A minibinder for a TFE/IIEalpha-type helix-turn-helix protein

The starting design is a 66-residue minibinder with two helices joined by a loop. Its target is an HTH TFE/IIEalpha-type domain-containing protein from a marine sediment metagenome, possibly represented here by just one domain.

Target sequence: MRIAMVAKRLDIHVNHVRKVLYALYENRVAGYRRARDEQSGWYLYYWRIEPERALEYFYNNKRLLLQKLEKRLEAERGTIFFGCGNGDQKLPFDLAAENDFKCPRCGGNLGPYDNSGVVAALERKVESLRQHLVGRHA

Starting binder sequence: MTMSERFDKAPKETYEELRELKEVWALLRRSRGGSDDEDDELEAEYLKNWEIFRILGLLVRVQEEA

Predicted structure:
């Protein structure tokens, strides 16, 4: 595949396709060969994707995302947050106590904030990612 | 399952999961109130990786059709 052909076929800017191919090349997902064009005397670069390495790249990045979401889920489960009700930043217990349970932005009283919706959304997404990764190699 | 079938499934799963993640990120931002540098960095890395995955899936389809 040549970059100009791919960019035209996919309706994507050539520079964007090039940046992605170089990132994939650095990760050994993409490679290229060059051939001299006898008409112009210029070298043509033909790119190809290594399908097995591309699959590994996809699933390895999904595993990293899963790890980050699991870490965030544990943080949300392990912390009682406090808020003023005005939509200002929520504080964990230690920071709320340091502010005498007053919002540092509006001065309102801080009370326990129910993050059960966040926990449920994270739990659902974490389980979805785990299911998609079942039986996939490292 | 063929290599083509394995790869067609993987990009589709990634695209669907990325759409759902936007809703989760929006919820996380609202739950904390305002901007968080760690959340901003994670979102930026996520959007970068999502764009690479999107184009990689399209590239593989173009290659398999040739």
């Amino acid at each position: 595949m040549r970059i100009a052909m791919v960019a035209k076929r996919l309706d994507i800017h050539v520079n964007h396709v090039r940046k992605v191919l170089y990132a994939l090349y650095e990760n050994r997902v993409a490679g290229y060969r060059r051939a001299r064009d006898e008409q112009s005397g210029w070298y043509l670069y033909y790119w190809r994707i290594e399908p097995e390495r591309a699959l590994e790249y996809f699933y390895n990045n999904k595993r990293l995302l899963l790890q980050k979401l699991e870490k965030r889920l544990e943080a949300e489960r392990g912390t009682i947050f406090f808020g003023c009700g005005n939509g200002d930043q929520k504080l964990p217990f230690d920071l709320a106590a340091e502010n005498d349970f007053k919002c540092p932005r509006c001065g309102g009283n801080l009370g326990p904030y129910d993050n059960s919706g966040v926990v449920a959304a994270l739990e659902r997404k974490v389980e979805s990612l785990r299911q998609h990764l079942v039986g996939r190699h490292a | 399952m063929t290599m083509s079938e394995r790869f067609d499934k993987a990009p589709k799963e990634t695209y669907e999961e990325l759409r759902e993640l936007k809703e989760v990120w929006a919820l996380l931002r609202r739950s904390r109130g305002g901007s968080d540098d760690e959340d901003d960095e994670l979102e930026a890395e996520y959007l970068k990786n999502w764009e690479i995955f999107r184009i990689l899936g399209l590239l593989v389809r173009v290659q398999e059709e040739a």

The binder's first helix runs along target Leu55, Phe58 and Lys62 and continues past target Lys125 and Val118. Its second helix lays Ile52, Ile55, Leu56 and Leu59 against a nonpolar surface that includes target Val20, Leu21, Leu24 and Ile49. Every structure and change in binding here comes from computational prediction, with no laboratory measurement.

Mutations are always in the binder. Each mutant is built on, and compared with, the template, meaning the best design so far.

1. Q: What do p.Ser35Tyr and p.Phe53Ile do to the starting design? A: Computed binding goes up. Binder Phe53 lies against target Tyr57, Phe58 and Asn61, whereas the smaller isoleucine concentrates on Phe58 and may fit this aromatic patch more easily. Loop position 35 makes no lasting target contact with either side chain. Contacts also shift elsewhere, so neither mutation can take the credit alone. This mutant becomes the template.

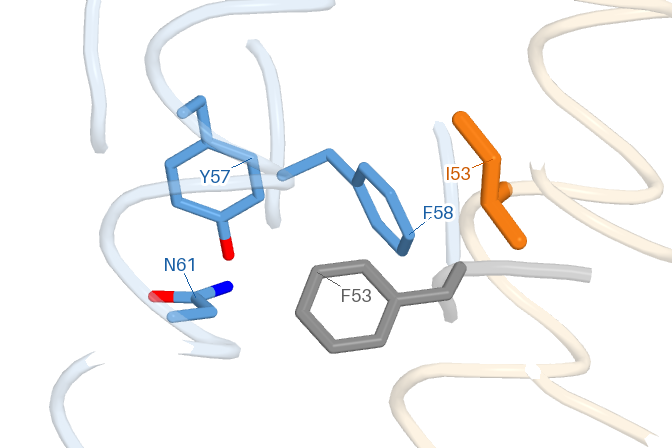
The p.Phe53Ile site beside target Tyr57, Phe58 and Asn61, with the old side chain gray, the new one orange and target residues blue. Throughout, dashed lines are the polar contacts of just the one model drawn; only those that persist from model to model count as bonds in the text.

2. Q: How does the new template respond to p.Glu17Asp, p.Val24Ile and p.Arg32Gly? A: The mutant is a better predicted binder. The shorter Asp17 gives up glutamate's hydrogen bond to target His132, but pairs with target Lys125 as well as Lys62 and touches Leu65. Ile24 adds target Ala121 to valine's contacts with Leu122 and Lys125, while Gly32 only grazes the loop around target Lys90. An acid between lysines and a fuller nonpolar fit are both plausible contributors. All three mutations are carried forward into the template.

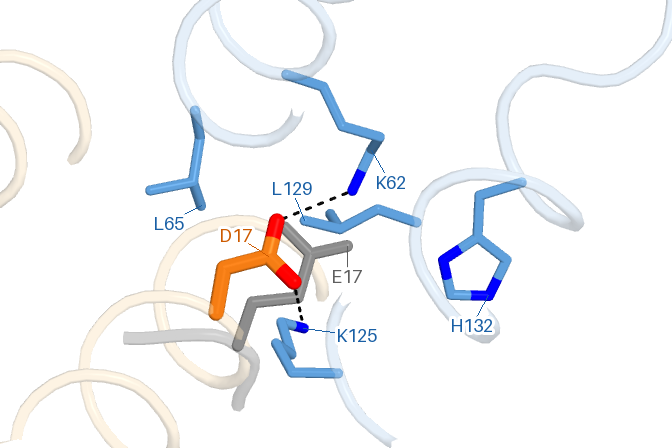
The p.Glu17Asp site with target Lys62, Leu65, Lys125, Leu129 and His132.

3. Q: What follows from p.Glu13Gln, p.Leu18Ala and p.Ile52Phe? A: Computed binding goes down sharply. Neutral Gln13 loses glutamate's salt bridge to target Lys62 and its contact with Phe58, moving to His132. Phe52 leaves target Leu24 and Tyr57 for Val20 and Ala23, suggesting that the ring fits isoleucine's place poorly. Position 18 has no stable target contact before or after.

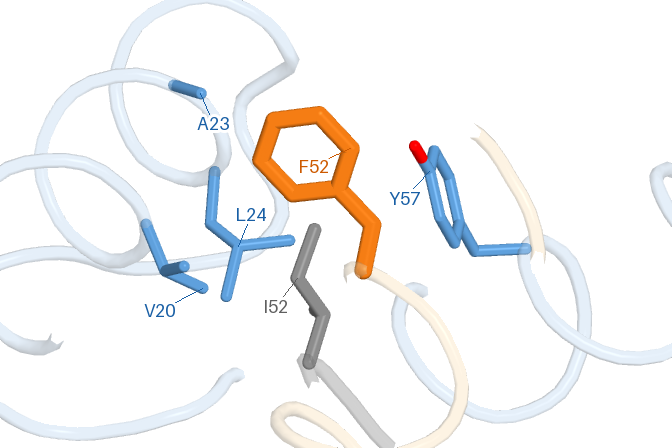
The p.Ile52Phe site with target Val20, Ala23, Leu24 and Tyr57.

4. Q: What about p.Ala10Leu, p.Glu38Tyr and p.Glu45Phe? A: They give a poorer predicted binder. Leu10 extends alanine's contact with target Phe58 to Leu55, Tyr59 and Lys62, and Tyr38 brushes target Arg72. Phe45 rests against target Leu64, Leu65 and Lys68 but cannot keep glutamate's salt bridge to that lysine. The added nonpolar contact may not repay the lost charge pairing.

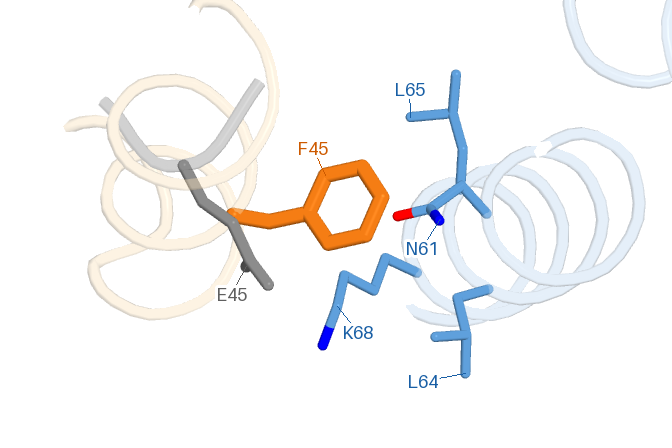
The p.Glu45Phe site with target Asn61, Leu64, Leu65 and Lys68.

5. Q: How does the complex fare with p.Trp25Gln, p.Ile52Phe and p.Gln63Trp? A: These are predicted to destabilize it greatly. Gln63 hydrogen-bonds to the backbone of target Ile49; tryptophan loses that bond and lies against target Trp47 and Arg48. Phe52 keeps target Tyr57 but again leaves Leu24, and Gln25 loses tryptophan's faint contact with target Leu69 and Arg72. The changes at 52 and 63 look the likelier costs.

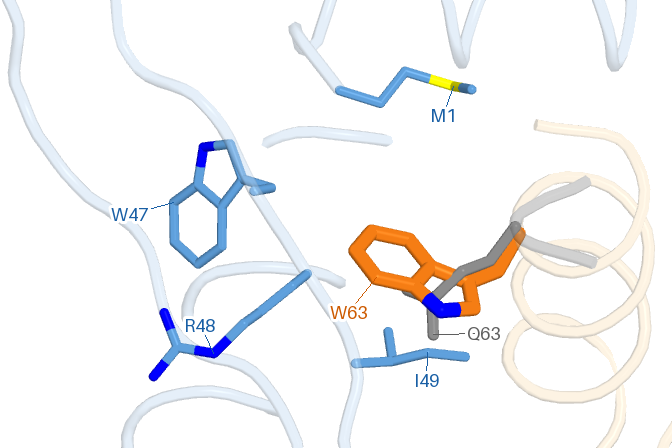
The p.Gln63Trp site with target Met1, Trp47, Arg48 and Ile49.

6. Q: Where do p.Phe7Ile, p.Asp17Leu and p.Leu56Tyr take binding? A: Computed binding goes a long way down. Leu17 still touches target Lys62, but has no charge to pair with it or with Lys125. Ile7 shifts from target Ala54 and Leu55 to Pro51 and Glu52. Tyr56 keeps leucine's neighbors, target Leu24, Val29, Ile49 and Ala54, and adds Phe58, although its bulk and hydroxyl may suit this greasy pocket badly.

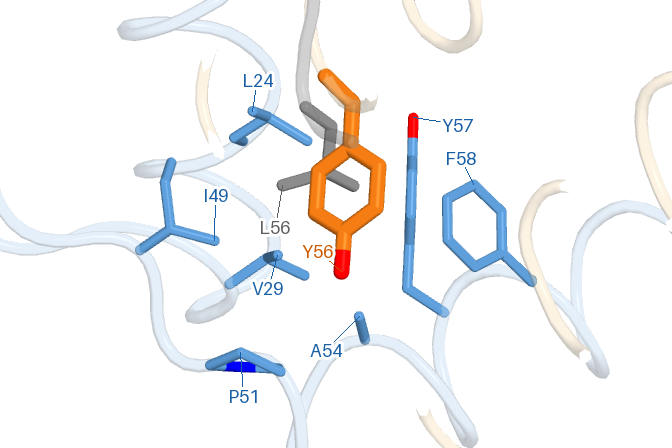
The p.Leu56Tyr site with target Leu24, Val29, Ile49, Ala54 and Phe58.

7. Q: What happens with p.Ala10Leu, p.Ile24Trp and p.Leu28Gln? A: The result is a much poorer predicted binder. Leu10 touches only target Phe58, as alanine does. Trp24 keeps target Ala121 and Leu122 but trades Lys125 for Arg72, and Gln28 puts a polar amide where leucine meets target Val118. Crowding and a polarity mismatch are both possible causes.

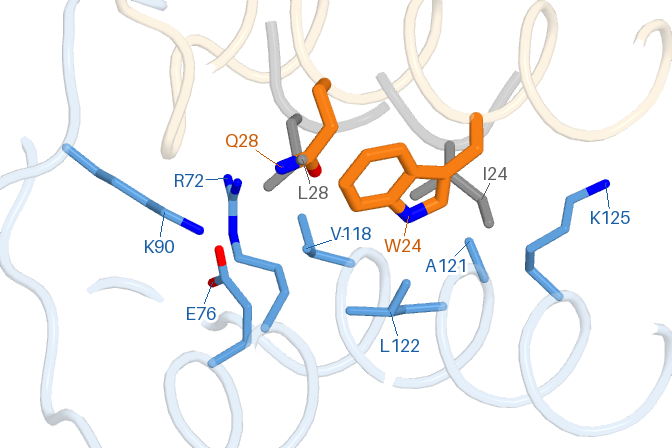
The p.Ile24Trp and p.Leu28Gln sites with target Arg72, Val118, Ala121, Leu122 and Lys125.

8. Q: And the pair p.Glu45Phe and p.Ala66Gln? A: Computed binding goes down steeply. The salt bridge from position 45 to target Lys68 disappears, and this time the ring only skims target Asn61 and Leu64. Gln66 makes faint new contact with target Met1 and Met5. As in mutant 4, losing the acid at 45 is a reasonable suspect.

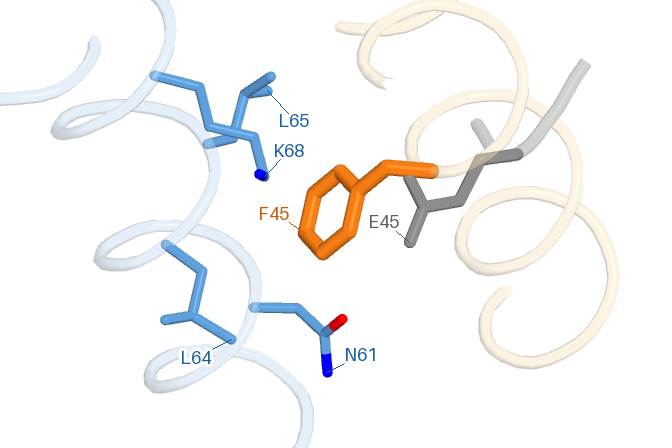
The p.Glu45Phe site with target Asn61, Leu64, Leu65 and Lys68.

9. Q: What is the effect of p.Leu27Ile, p.Leu28Phe and p.Gln63Ser? A: A large destabilization of the complex is predicted. Positions 27 and 28 both stay on target Val118, and Phe28 also reaches target Arg72 and Leu122. Ser63, however, loses glutamine's contacts with target Arg48 and Ile49, including the backbone hydrogen bond, probably because it is too short. Binder Glu45 also parts from target Lys68.

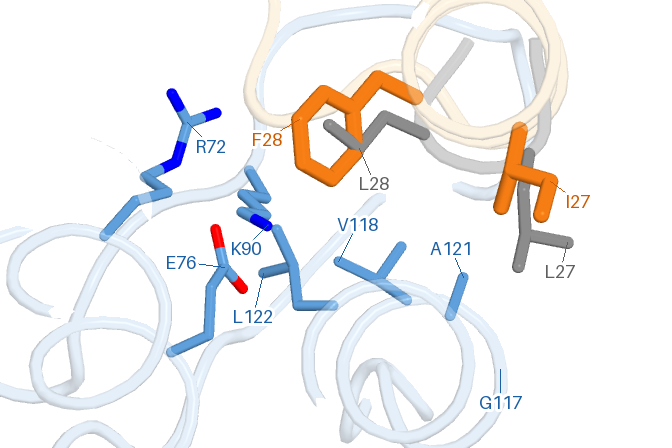
The p.Leu28Phe and p.Leu27Ile sites with target Arg72, Val118, Ala121 and Leu122.

10. Q: How do p.Ala10Ile, p.Glu20Asp and p.Glu65Asp compare with the template? A: They make a poorer predicted binder. Ile10 stays on target Phe58, Asp20 keeps the salt bridge to target Lys125, and Asp65 firms a faint contact with target Arg9 into a salt bridge. These contacts do not explain the drop, though binder Asp17 and Leu42 both leave target Leu65.

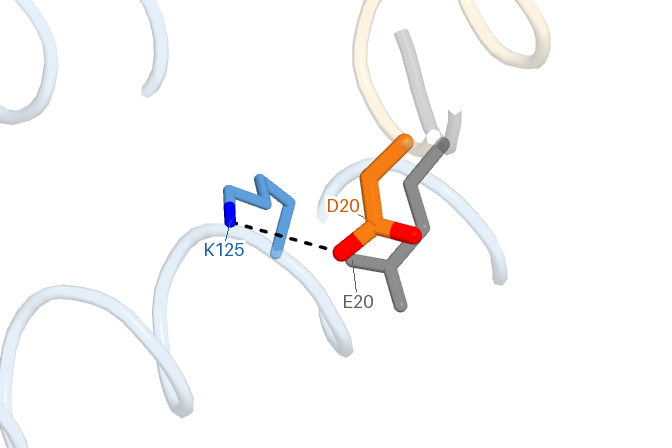
The p.Glu20Asp site beside target Lys125.

11. Q: What comes of p.Val62Ile with p.Ala66Gln? A: Computed binding is essentially unchanged, and the template stays. Ile62 meets target Met1, Arg9 and Leu10 just as valine does, and Gln66 again brushes target Met1 and Met5. The apparent tolerance of Gln66 points toward Phe45 as the trouble in mutant 8.

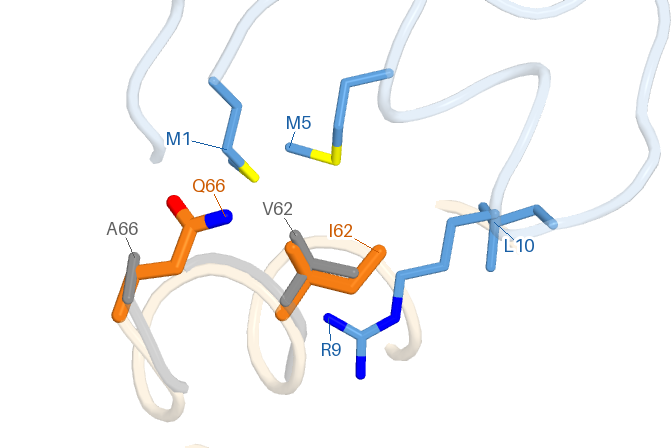
The p.Val62Ile and p.Ala66Gln sites with target Met1, Met5, Arg9 and Leu10.

12. Q: What do valines do in p.Ala10Val and p.Glu13Val? A: Computed binding goes down heavily. Val13 keeps contact with target Phe58 but forfeits the salt bridge to Lys62. Position 10 moves from target Phe58 to Leu55, which binder Met3 and Arg6 no longer touch. The start of the first helix seems to be reseated, perhaps because valine is bulkier than alanine and less comfortable in a helix.

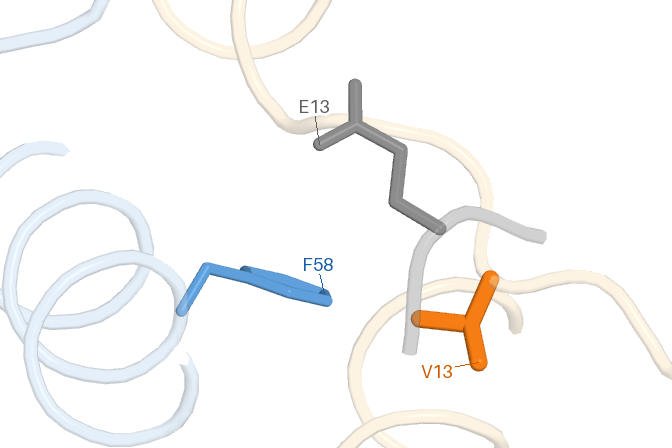
The p.Glu13Val site beside target Phe58, with the old binder laid onto the new pose.

13. Q: What is the outcome of p.Lys9Arg and p.Thr14Ala? A: This is a far poorer predicted binder. Neither lysine nor arginine at 9 holds a target contact, and both side chains at 14 merely graze target Phe58. Binder Leu42 loses target Leu65 while binder Leu21 gains it, but the contacts offer no clear reason for so large a change.

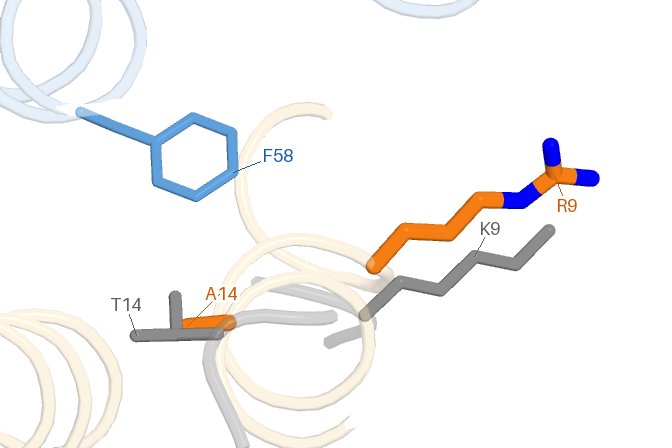
The p.Thr14Ala and p.Lys9Arg sites with target Phe58.

14. Q: How do p.Phe7Tyr, p.Glu13Arg and p.Asp39Glu play out? A: They are predicted to destabilize the complex strongly. Arg13 replaces an attraction to target Lys62 with a positive charge near both Lys62 and Lys125, a likely penalty despite its hydrogen bond to target Ser128. Tyr7 gains a hydrogen bond to the backbone of target Pro51 but leaves Leu55. Glu39 preserves aspartate's salt bridge to target Arg72.

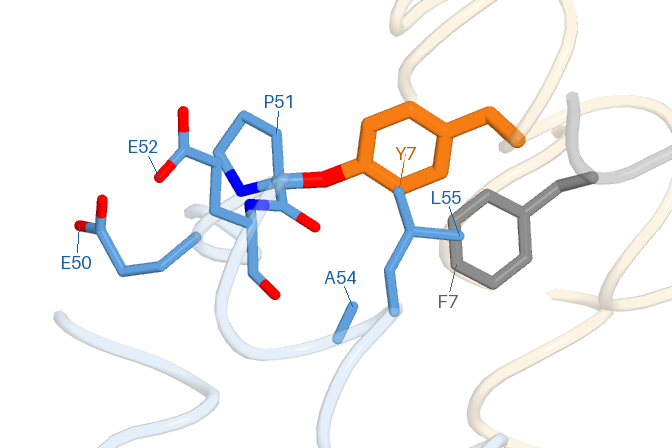
The p.Phe7Tyr site with target Pro51, Glu52, Ala54 and Leu55.

15. Q: What results from p.Glu13Trp, p.Ile24Trp and p.Gly33Glu? A: Computed binding goes far down. Trp13 lies along target Asn61, Lys62 and Leu65 without glutamate's salt bridge, and Trp24 loses target Leu122. Binder Asp17 also separates from target Lys125, so the large rings may be disturbing the helix's fit. Glu33 engages target Gln89, Lys90 and Leu91, a loop that glycine hardly reaches, without rescuing the mutant.

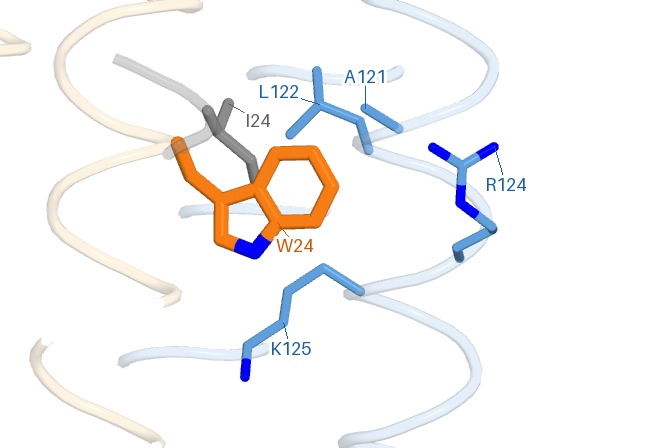
The p.Ile24Trp site with target Ala121, Leu122, Arg124 and Lys125.

16. Q: What do tyrosines bring in p.Met3Tyr and p.Glu20Tyr? A: Computed binding goes down. Tyr3 keeps methionine's contacts with target Pro51 and Leu55 and adds Glu52, which loses its salt bridge to binder Arg6. Tyr20 hydrogen-bonds to target Arg124 but gives up the salt bridge to Lys125. The lost charge pairs may outweigh the gains.

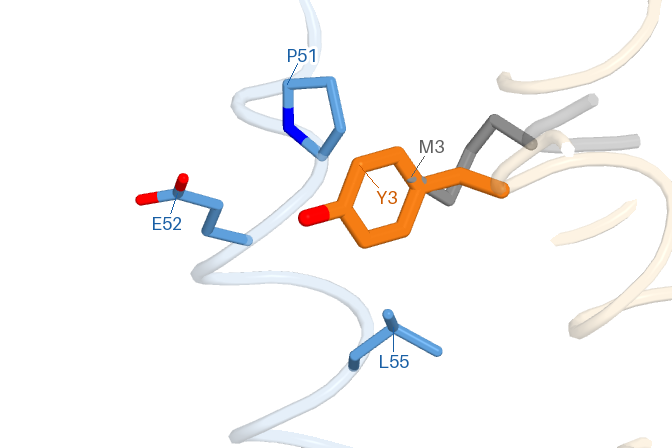
The p.Met3Tyr site with target Pro51, Glu52 and Leu55.

The best design overall is mutant 2, carrying p.Glu17Asp, p.Val24Ile, p.Arg32Gly, p.Ser35Tyr and p.Phe53Ile. It is a much better predicted binder than the start, and its interface is modelled with confidence.

Final binder sequence: MTMSERFDKAPKETYEDLRELKEIWALLRRSGGGYDDEDDELEAEYLKNWEIIRILGLLVRVQEEA

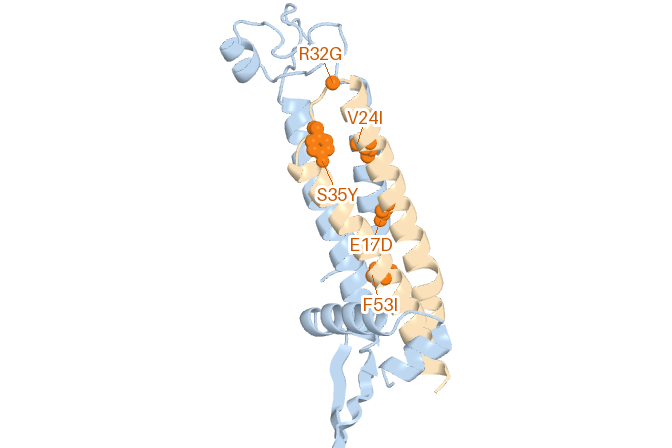
The whole final complex, with the target pale blue, the binder pale orange and side chains that differ from the start as orange spheres.

What does this target want from a binder? The predictions favor acids facing its basic residues: binder Glu13, Asp17 and Glu20 at target Lys62 and Lys125, binder Glu45 at target Lys68, and an acid at binder 39 for target Arg72. They also favor moderately sized nonpolar side chains: binder Ile24, Leu27 and Leu28 along target Val118 to Leu122, and binder Ile52, Ile53, Ile55, Leu56 and Leu59 over the surface around target Val20, Leu24, Ile49 and Phe58. Binder Phe7 covers target Ala54 and Leu55, the small binder Ala10 fits beside target Phe58, and binder Gln63 reaches the backbone of target Ile49. Valine or isoleucine appears to serve at binder 62.

The predictions argue against removing the binder's acids at 13, 17, 20 or 45, enlarging Ala10, replacing Gln63, or putting aromatic rings at 24, 52 or 56. Because the mutations come in groups, these preferences remain inferences, and added contacts alone do not promise better predicted binding.